Student: The target is a cellobiose-specific PTS system IIB component from Erysipelotrichales: MNILLVCACGASTSILVEAMKNALTESEADWFIEAKSIQEVKESVGKYDVILMAPQIRYQRKMLEEIAAPYDIRVLDIDSVAYGTCNGEKILNSVRSL

The starting design is an antibody Fv, numbered sequentially along each chain: VH: EVQLVESGAEVKKPGSSVKVSCKASGYTFTDYWMHWVRQAPGQGLEWMGGIDPDYDKLYYAQKFQGRVTITADESTSTAYMELSSLRSEDTAVYYCARLTYSDDPNEDVWGQGTTVTVSS VL: QSALTQPASVSGSLGQSVTISCTGTSSDIGGYGKVSWYQQHPGKAPNLMIYENKRPSGVSNRFSGSKSGNTASLTISGLQAEDEADYYCSSVTIEGEIVFGGGTKLTVL

In silico complex, binder last:
């Protein structure tokens, strides 16, 4: 599972990516998680299975979906409370339920 | 050509509710978020919440959680904001706005505003 | 809830330049929240003047925006009488809320 977190860019997103990595199970050990800004995502989106959209850019969902559509990649919103409290487990549950 | 036309002014009593409408025209209604922003007399702008009519997604400002209900009707291209348990402090102009979405500043469009007066 | 801080008023003479500041925190402007600047004349809806460093069509290039750290700035050069208005900054928090500054009244002398 290749997971892309799309954010406005910043240190708070890196902390969340680490929290998500720490919440992975042994069966998920080969899951790949990284964060990119919306500007960076246009060049390499095809390698991901799912995009997680940070709350601060949620109003740009249509632009992300247009970028993702040629690759049939699903765009999911990150829960605002989970994002604000850095709850990596709760965010991963959205991916696990796909 | 892109227009947001809001419903007329309202005078309400404390404890009642108000529902303001925002009729969109000149664009595909489901392509953009619709936001609600209010402004009390002599005060600044305050975001209340927004809805994406295309998705089952809406968000409320924490301050208004539990009192505000935002809905959209795709068939009429109309967004609604209902504020319940009105107080005198809710006296304000209520705007609907299509805010910048894809980093294109030409997407920003505001309604004319609806004056809601809450008086006993 | 973060609030964006603006000066209550600024003034400048016709033809001069003014800068209006908007200071937030690491939870909004400093968290890379996009910054908008609105002009509002009395009795009118806000009008977007600047989104980050971009102007809508029809907005004069006398208006420019910049930001650094937690602070954004709107600069208006070649002041004209029509520039006298209230100005609001806006951003988005890391939790996805839209926030506004308290507003700045610009007086053109």
């Amino acid at each position: 599972m290749n997971i892309l977190l799309v954010c406005a860019c910043g240190a708070s997103t890196s902390i969340l990516v680490e929290a998500m990595k720490n919440a992975l199970t042994e069966s998920e050990a080969d899951w790949f998680i990284e964060a990119k800004s919306i500007q960076e995502v246009k060049e390499s989106v095809g390698k991901y299975d799912v995009i997680l959209m940070a709350p601060q850019i949620r109003y740009q969902r249509k632009m992300l979906e247009e970028i993702a559509a040629p690759y049939d990649i699903r765009v999911l919103d990150i829960d605002s409370v989970a994002y604000g409290t850095c709850n990596g487990e709760k965010i991963l549950n959205s991916v696990r339920s796909l | 050509e892109v227009q947001l036309v809001e419903s007329g002014a309202e005078v309400k009593k404390p404890g009642s509710s108000v529902k303001v409408s925002c009729k969109a025209s000149g664009y595909t209604f489901t392509d953009y978020w619709m936001h609600w922003v209010r402004q009390a007399p002599g005060q600044g702008l305050e975001w209340m919440g927004g809805i994406d009519p295309d998705y089952d997604k809406l968000y409320y400002a924490q301050k208004f959680q539990g009192r505000v209900t935002i809905t959209a009707d795709e068939s009429t291209s109309t967004a609604y904001m209902e504020l319940s348990s009105l107080r005198s402090e809710d006296t304000a102009v209520y705007y609907c706005a299509r805010l910048t979405y894809s980093d294109d500043p030409n997407e920003d469009v505001w309604g004319q505003g609806t004056t809601v007066t809450v008086s006993s | 809830q973060s609030a964006l801080t603006q000066p209550a008023s600024v003034s400048g003479s016709l033809g001069q330049s003014v800068t209006i500041s908007c200071t937030g925190t690491s939870s909004d402007i400093g968290g890379y929240g996009k910054v908008s600047w609105y002009q509002q004349h009395p009795g009118k809806a806000p009008n977007l003047m600047i989104y980050e460093n971009k102007r809508p069509s029809g907005v004069s290039n006398r208006f420019s925006g910049s930001k650094s750290g937690n602070t954004a700035s709107l600069t208006i050069s070649g002041l004209q009488a029509e520039d006298e208005a209230d100005y609001y900054c806006s951003s988005v928090t890391i939790e996805g809320e839209i926030v506004f500054g308290g507003g700045t009244k610009l007086t053109v002398l």

How does it sit on the target?

Tutor: Every structure and binding change here is a computer prediction, not a measurement. Heavy W33, H35 and Y101 and light I98 gather around target Y59, in a loop. Heavy Y59 rests against target R58, and light G96 makes backbone hydrogen bonds to target R58 and Y59. Light V92 meets target Q56, while light Y32 covers target A8, C9 and G10. Heavy Y55 hydrogen-bonds to target E65, and heavy K57 forms a salt bridge with target D77.

Student: What happens in the first trial, heavy Y101->Q + light E95->L?

Tutor: It ranks far higher and becomes the working design. In CDR-H3, tyrosine lies against target Y59, Q60 and K62, which glutamine only brushes. In CDR-L3, glutamate grazes target P55, R58 and S80, whereas leucine has backbone hydrogen bonds to R58 and S80. That loop may seat better, but this trial cannot divide the credit.

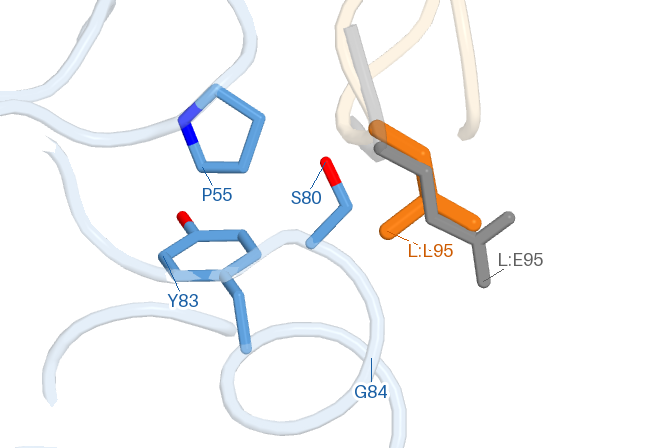
Light E95->L, with the old side chain gray, the new one orange, and target P55, S80, Y83 and G84 blue. Here and below, any dashes link polar atoms that lie close in one sampled model; the discussion ignores those that don't recur across predictions.

Student: And heavy Q101->I + light I94->D?

Tutor: The pair is predicted to weaken binding and is dropped. Heavy I101 gains packing against target Y59 and a backbone hydrogen bond to Q60. Light 94 still skims target P55, Q56 and Y83, but the light chain loses backbone bonds to target Q56 and S80. A charge beside proline and tyrosine rings may be unwelcome, though either edit could be responsible.

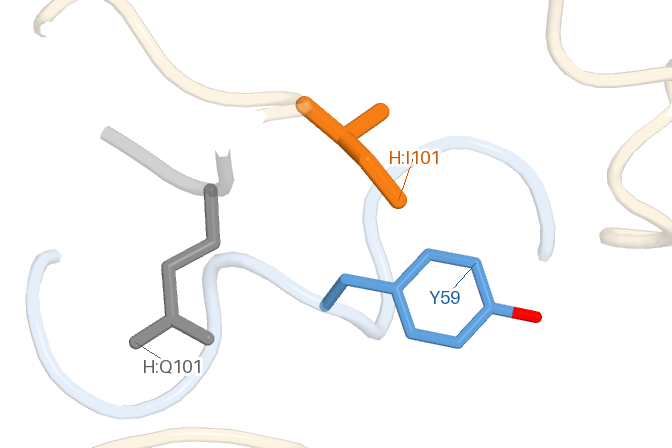
Heavy Q101->I near target Y59, with the old binder laid onto the new pose.

Student: What about heavy Y55->R + light Y32->G?

Tutor: This is expected to enhance affinity, and both edits carry forward. In CDR-H2, tyrosine contacts target R61 and E65. Arginine stays against R61, despite their like charges, and forms a salt bridge with target D77. In CDR-L1, glycine gives up the ring's packing over target A8 to G10. Light G31 trades its backbone bond to target Q56 for one to G10, and light D28 picks up Q56. The salt bridge, the resettled loop or both may help.

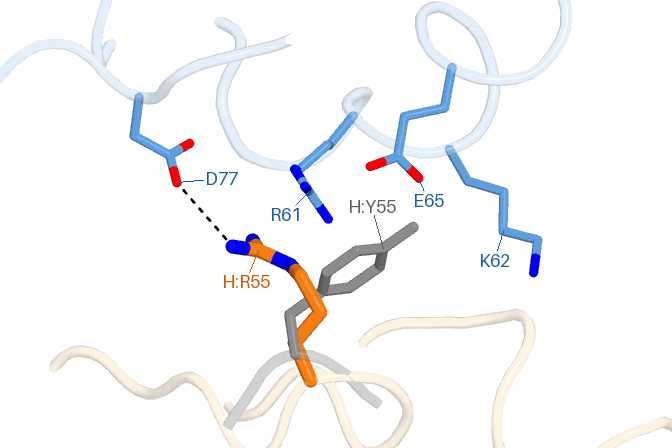
Heavy Y55->R with target R61, K62, E65 and D77.

Student: How does light G32->R + light T93->V fare?

Tutor: It ranks far lower. Light G32 and T93 both lightly touch target Q56, and the variant cannot be placed reliably, so its contacts are unknown. Arginine may fit poorly here, but size alone is a doubtful explanation, since the starting design accommodates tyrosine.

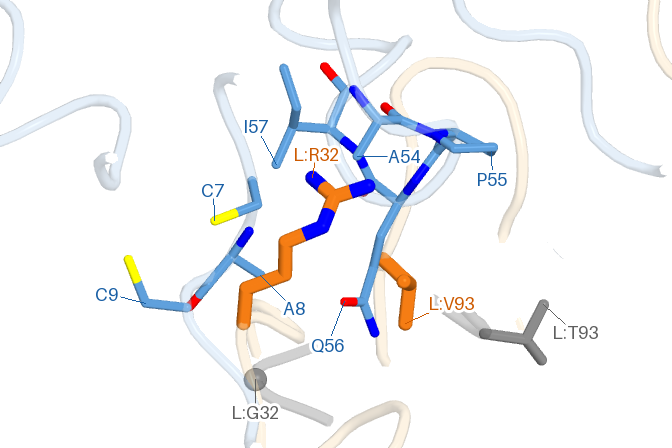
Light G32->R + light T93->V laid onto the earlier design's pose, near target A8, C9, P55 and Q56.

Student: What comes of heavy S102->H + light G96->H?

Tutor: Binding is predicted to weaken greatly, and no trustworthy pose emerges. Heavy S102 only grazes target Q60 and M63, whereas light G96 has a backbone hydrogen bond to target Y59. Glycine allows close approaches and unusual backbone angles, so its loss is a plausible cause, though not an isolated one.

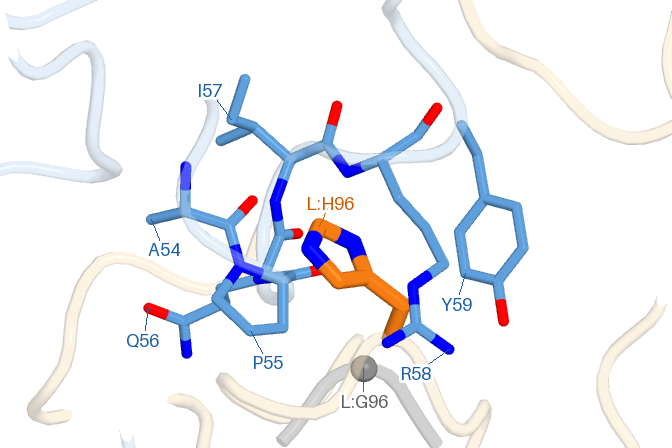
Light G96->H laid onto the earlier design's pose, near target Q56, R58 and Y59.

Student: And heavy L58->A?

Tutor: It ranks higher and joins the working design. Neither side chain at this CDR-H2 position keeps contact with the target. Elsewhere, heavy W33 gains packing against target R58, and the backbone bond to that arginine passes from light L95 to light G96. The benefit seems indirect, perhaps because a smaller side chain lets its neighbours settle.

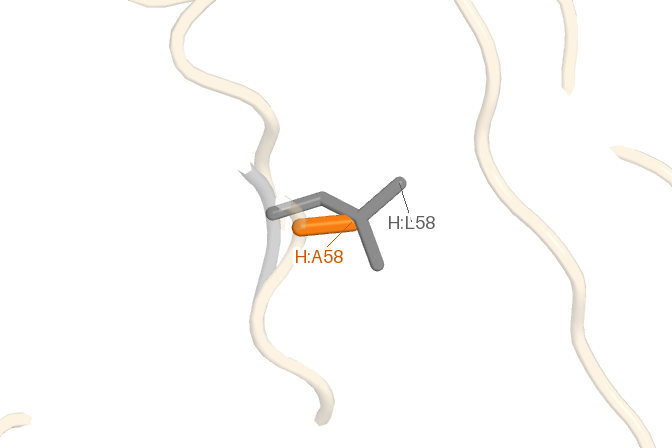
Heavy L58->A, with no target residue close enough to draw.

Student: What does heavy T30->Y + heavy W33->M do?

Tutor: It is expected to reduce affinity sharply. Heavy 30 stays off the target either way. At heavy 33, in CDR-H1, tryptophan spans target R58 and Y59, but methionine reaches only Y59. Losing the broad ring probably matters, and new salt bridges from heavy D52 and D54 to target R61 do not compensate. Heavy D54 also nears the like-charged target E65.

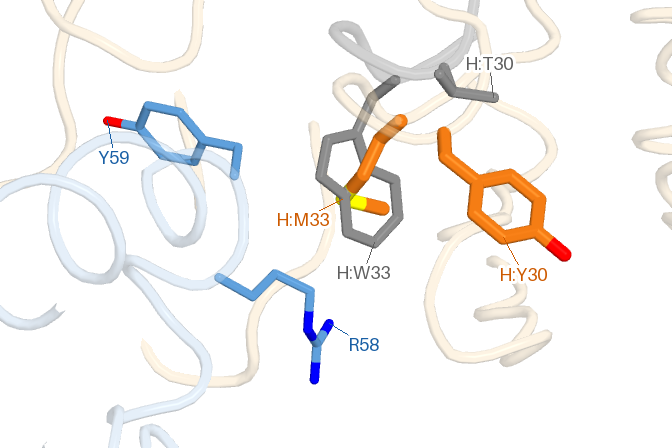
Heavy T30->Y + heavy W33->M with target R58 and Y59.

Student: How about heavy Y32->F + heavy D104->N?

Tutor: Predicted binding is about the same, so the working design stays. Heavy F32 now brushes target K62, which gains a backbone bond with heavy T30 and a salt bridge with heavy D52. Heavy 104 has no lasting contact in either form. The added contacts bring no evident benefit.

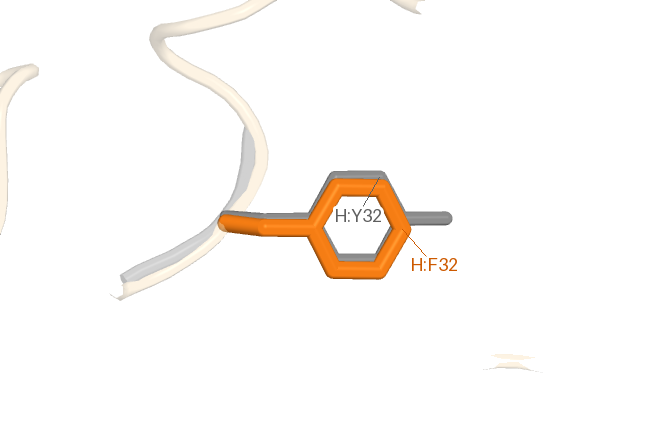
Heavy Y32->F, with no target residue near enough to show.

Student: And heavy Y59->D + heavy D103->T?

Tutor: That variant ranks lower. Aspartate at heavy 59 still lies against target R58 and adds a salt bridge, while heavy 103 loses its faint touch on target Q39. More salt bridges form to target R61 and E65, but light D28 loses its bond to target Q56. An aromatic face may suit target R58 better than a charge that must shed water, though the second edit clouds this.

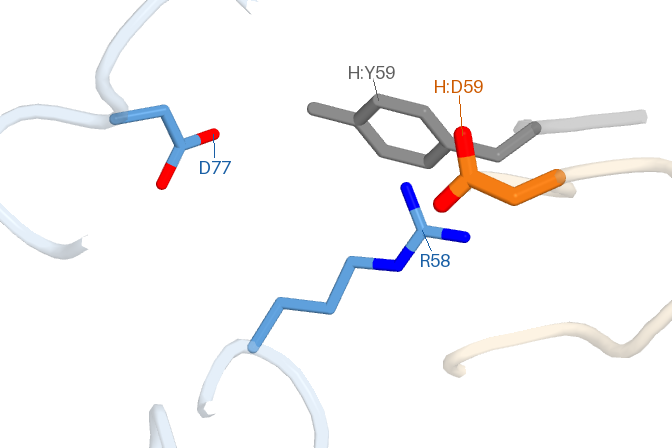
Heavy Y59->D with target R58 and D77.

Student: What follows from heavy Q101->I + light I98->T?

Tutor: A large drop in affinity is expected. Heavy I101 again meets target Y59 and bonds to Q60 through the backbone. Light 98, in CDR-L3, swaps nonpolar packing against target Y59 for a hydrogen bond, and backbone bonds from light D28 to target Q56 and light G96 to target R58 disappear. The target's ring may prefer a hydrophobic neighbour at light 98, but heavy I101 could share the blame.

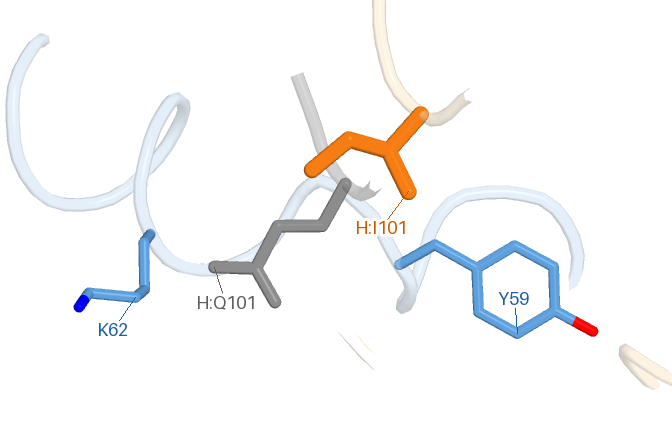
Heavy Q101->I with target Y59 and K62.

Student: What about restoring two starting residues, heavy Q101->Y + light L95->E?

Tutor: This is predicted to weaken binding. The tyrosine presses on target Y59 and Q60, which glutamine only skims. The glutamate keeps the backbone bond to target S80, adds one to R58 and lies against S80 and G84. Contacts increase, so they do not explain the result.

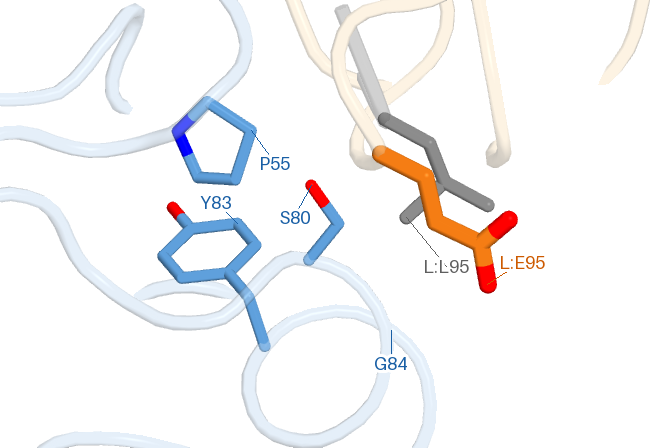
Light L95->E with target P55, S80, Y83 and G84.

Student: And light V92->A + light I94->F?

Tutor: Together they rank lower. Alanine keeps the backbone bond to target Q56 but loses valine's packing there. Phenylalanine settles against target Y83, which isoleucine only grazes. The loss may outweigh the gain, or the larger ring may strain CDR-L3.

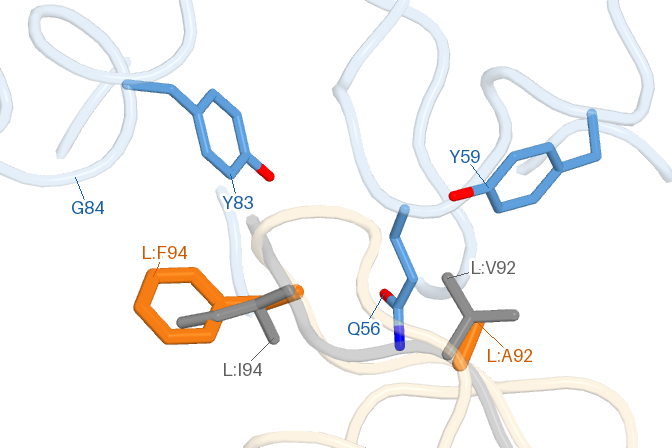
Light V92->A + light I94->F with target Q56, Y59, Y83 and G84.

Student: What does heavy Q101->Y do alone?

Tutor: It is expected to reduce affinity, which isolates a preference for glutamine over tyrosine here. Tyrosine replaces faint contacts with packing against target Y59 and a backbone bond to Q60, and salt bridges appear at target R61 and E65. Those gains do not account for the outcome. Perhaps a flexible polar side chain is easier to accommodate beside target Q60 and K62.

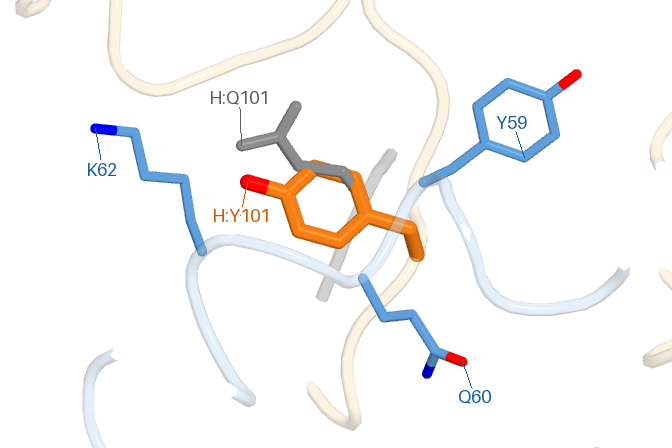
Heavy Q101->Y with target Y59, Q60 and K62.

Student: How does heavy T30->V + heavy D54->A compare?

Tutor: It ranks about level and is not kept. Neither position holds a steady contact before or after, which fits their tolerating these edits.

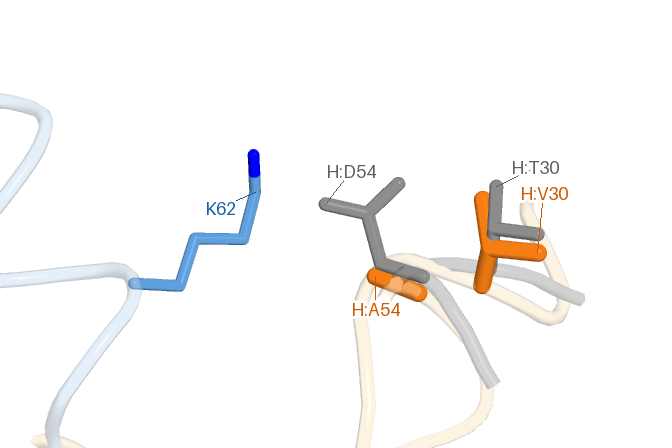
Heavy T30->V + heavy D54->A with target K62.

Student: And heavy R55->Y + light I98->L?

Tutor: Weaker binding is predicted. Heavy 55 exchanges its salt bridge with target D77 for hydrogen bonds to R61 and E65, while heavy Y59 gains a hydrogen bond to target D77. Light 98 stays against target Y59. The lost salt bridge is a reasonable suspect, although leucine's different shape could also matter.

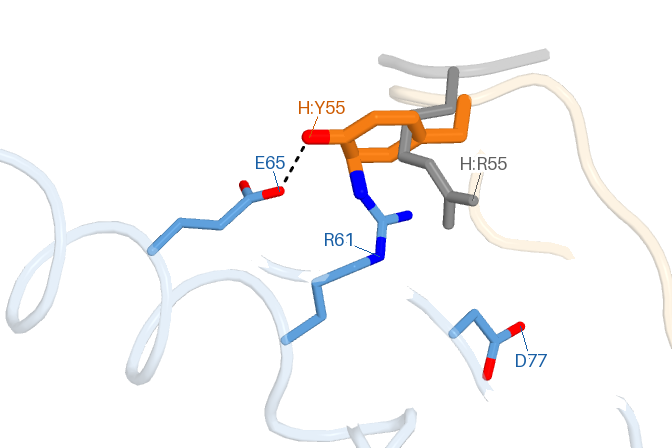
Heavy R55->Y with target R61, E65 and D77.

Student: What happens with light I94->M + light G96->T?

Tutor: It ranks far lower. In the working design, light I94 skims target P55, Q56 and Y83, and light G96 makes backbone bonds to target R58 and Y59. The variant has no dependable pose to compare. Both trials replacing this glycine end that way, suggesting little room for a side chain, though each includes another edit.

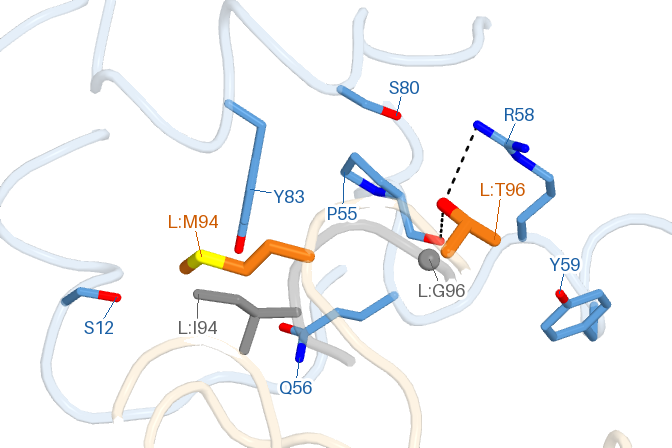
Light I94->M + light G96->T laid onto the earlier design's pose, near target P55, Q56, R58, Y59 and Y83.

Student: Which design ranks highest overall?

Tutor: The one carrying heavy Y55->R + heavy L58->A + heavy Y101->Q + light Y32->G + light E95->L. It ranks far higher than the start, and its interface is confidently predicted. Its sequence is: VH: EVQLVESGAEVKKPGSSVKVSCKASGYTFTDYWMHWVRQAPGQGLEWMGGIDPDRDKAYYAQKFQGRVTITADESTSTAYMELSSLRSEDTAVYYCARLTQSDDPNEDVWGQGTTVTVSS VL: QSALTQPASVSGSLGQSVTISCTGTSSDIGGGGKVSWYQQHPGKAPNLMIYENKRPSGVSNRFSGSKSGNTASLTISGLQAEDEADYYCSSVTILGEIVFGGGTKLTVL

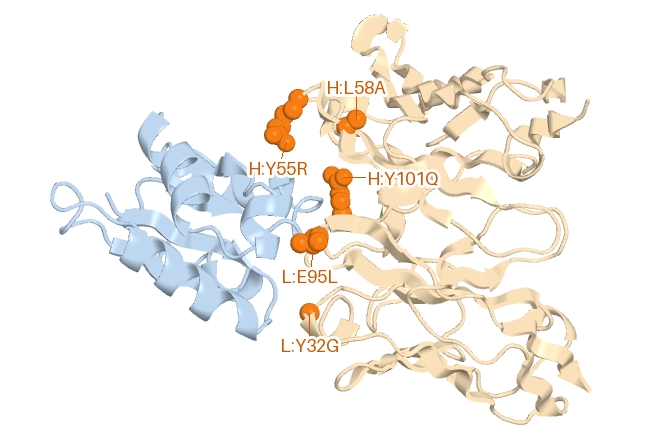
The whole final complex, with the target pale blue, the binder pale orange and side chains that differ from the start as orange spheres.

Student: So what does this target want from a binder?

Tutor: The predictions favor a close fit around the target loop bearing Q56, R58 and Y59. Heavy W33 and H35 and light I98 offer rings and hydrophobic surface to target Y59, while heavy W33 and Y59 flank target R58. Light V92 packs against target Q56, and light D28, V92, L95 and G96 supply backbone hydrogen bonds to that loop and target S80.

Around this core, they favor glutamine over tyrosine at heavy 101 and alanine over leucine at heavy 58, each supported by a single edit. Arginine at heavy 55, reaching target D77, glycine at light 32 and leucine at light 95 have support only from paired edits.

With the same caution, the predictions argue against a side chain at light 96, arginine at light 32, a polar residue at light 98, or losing the rings at heavy 33 and 59. They also give no reason to chase contacts for their own sake, since variants that add salt bridges to target R61, K62 or E65 rank no higher.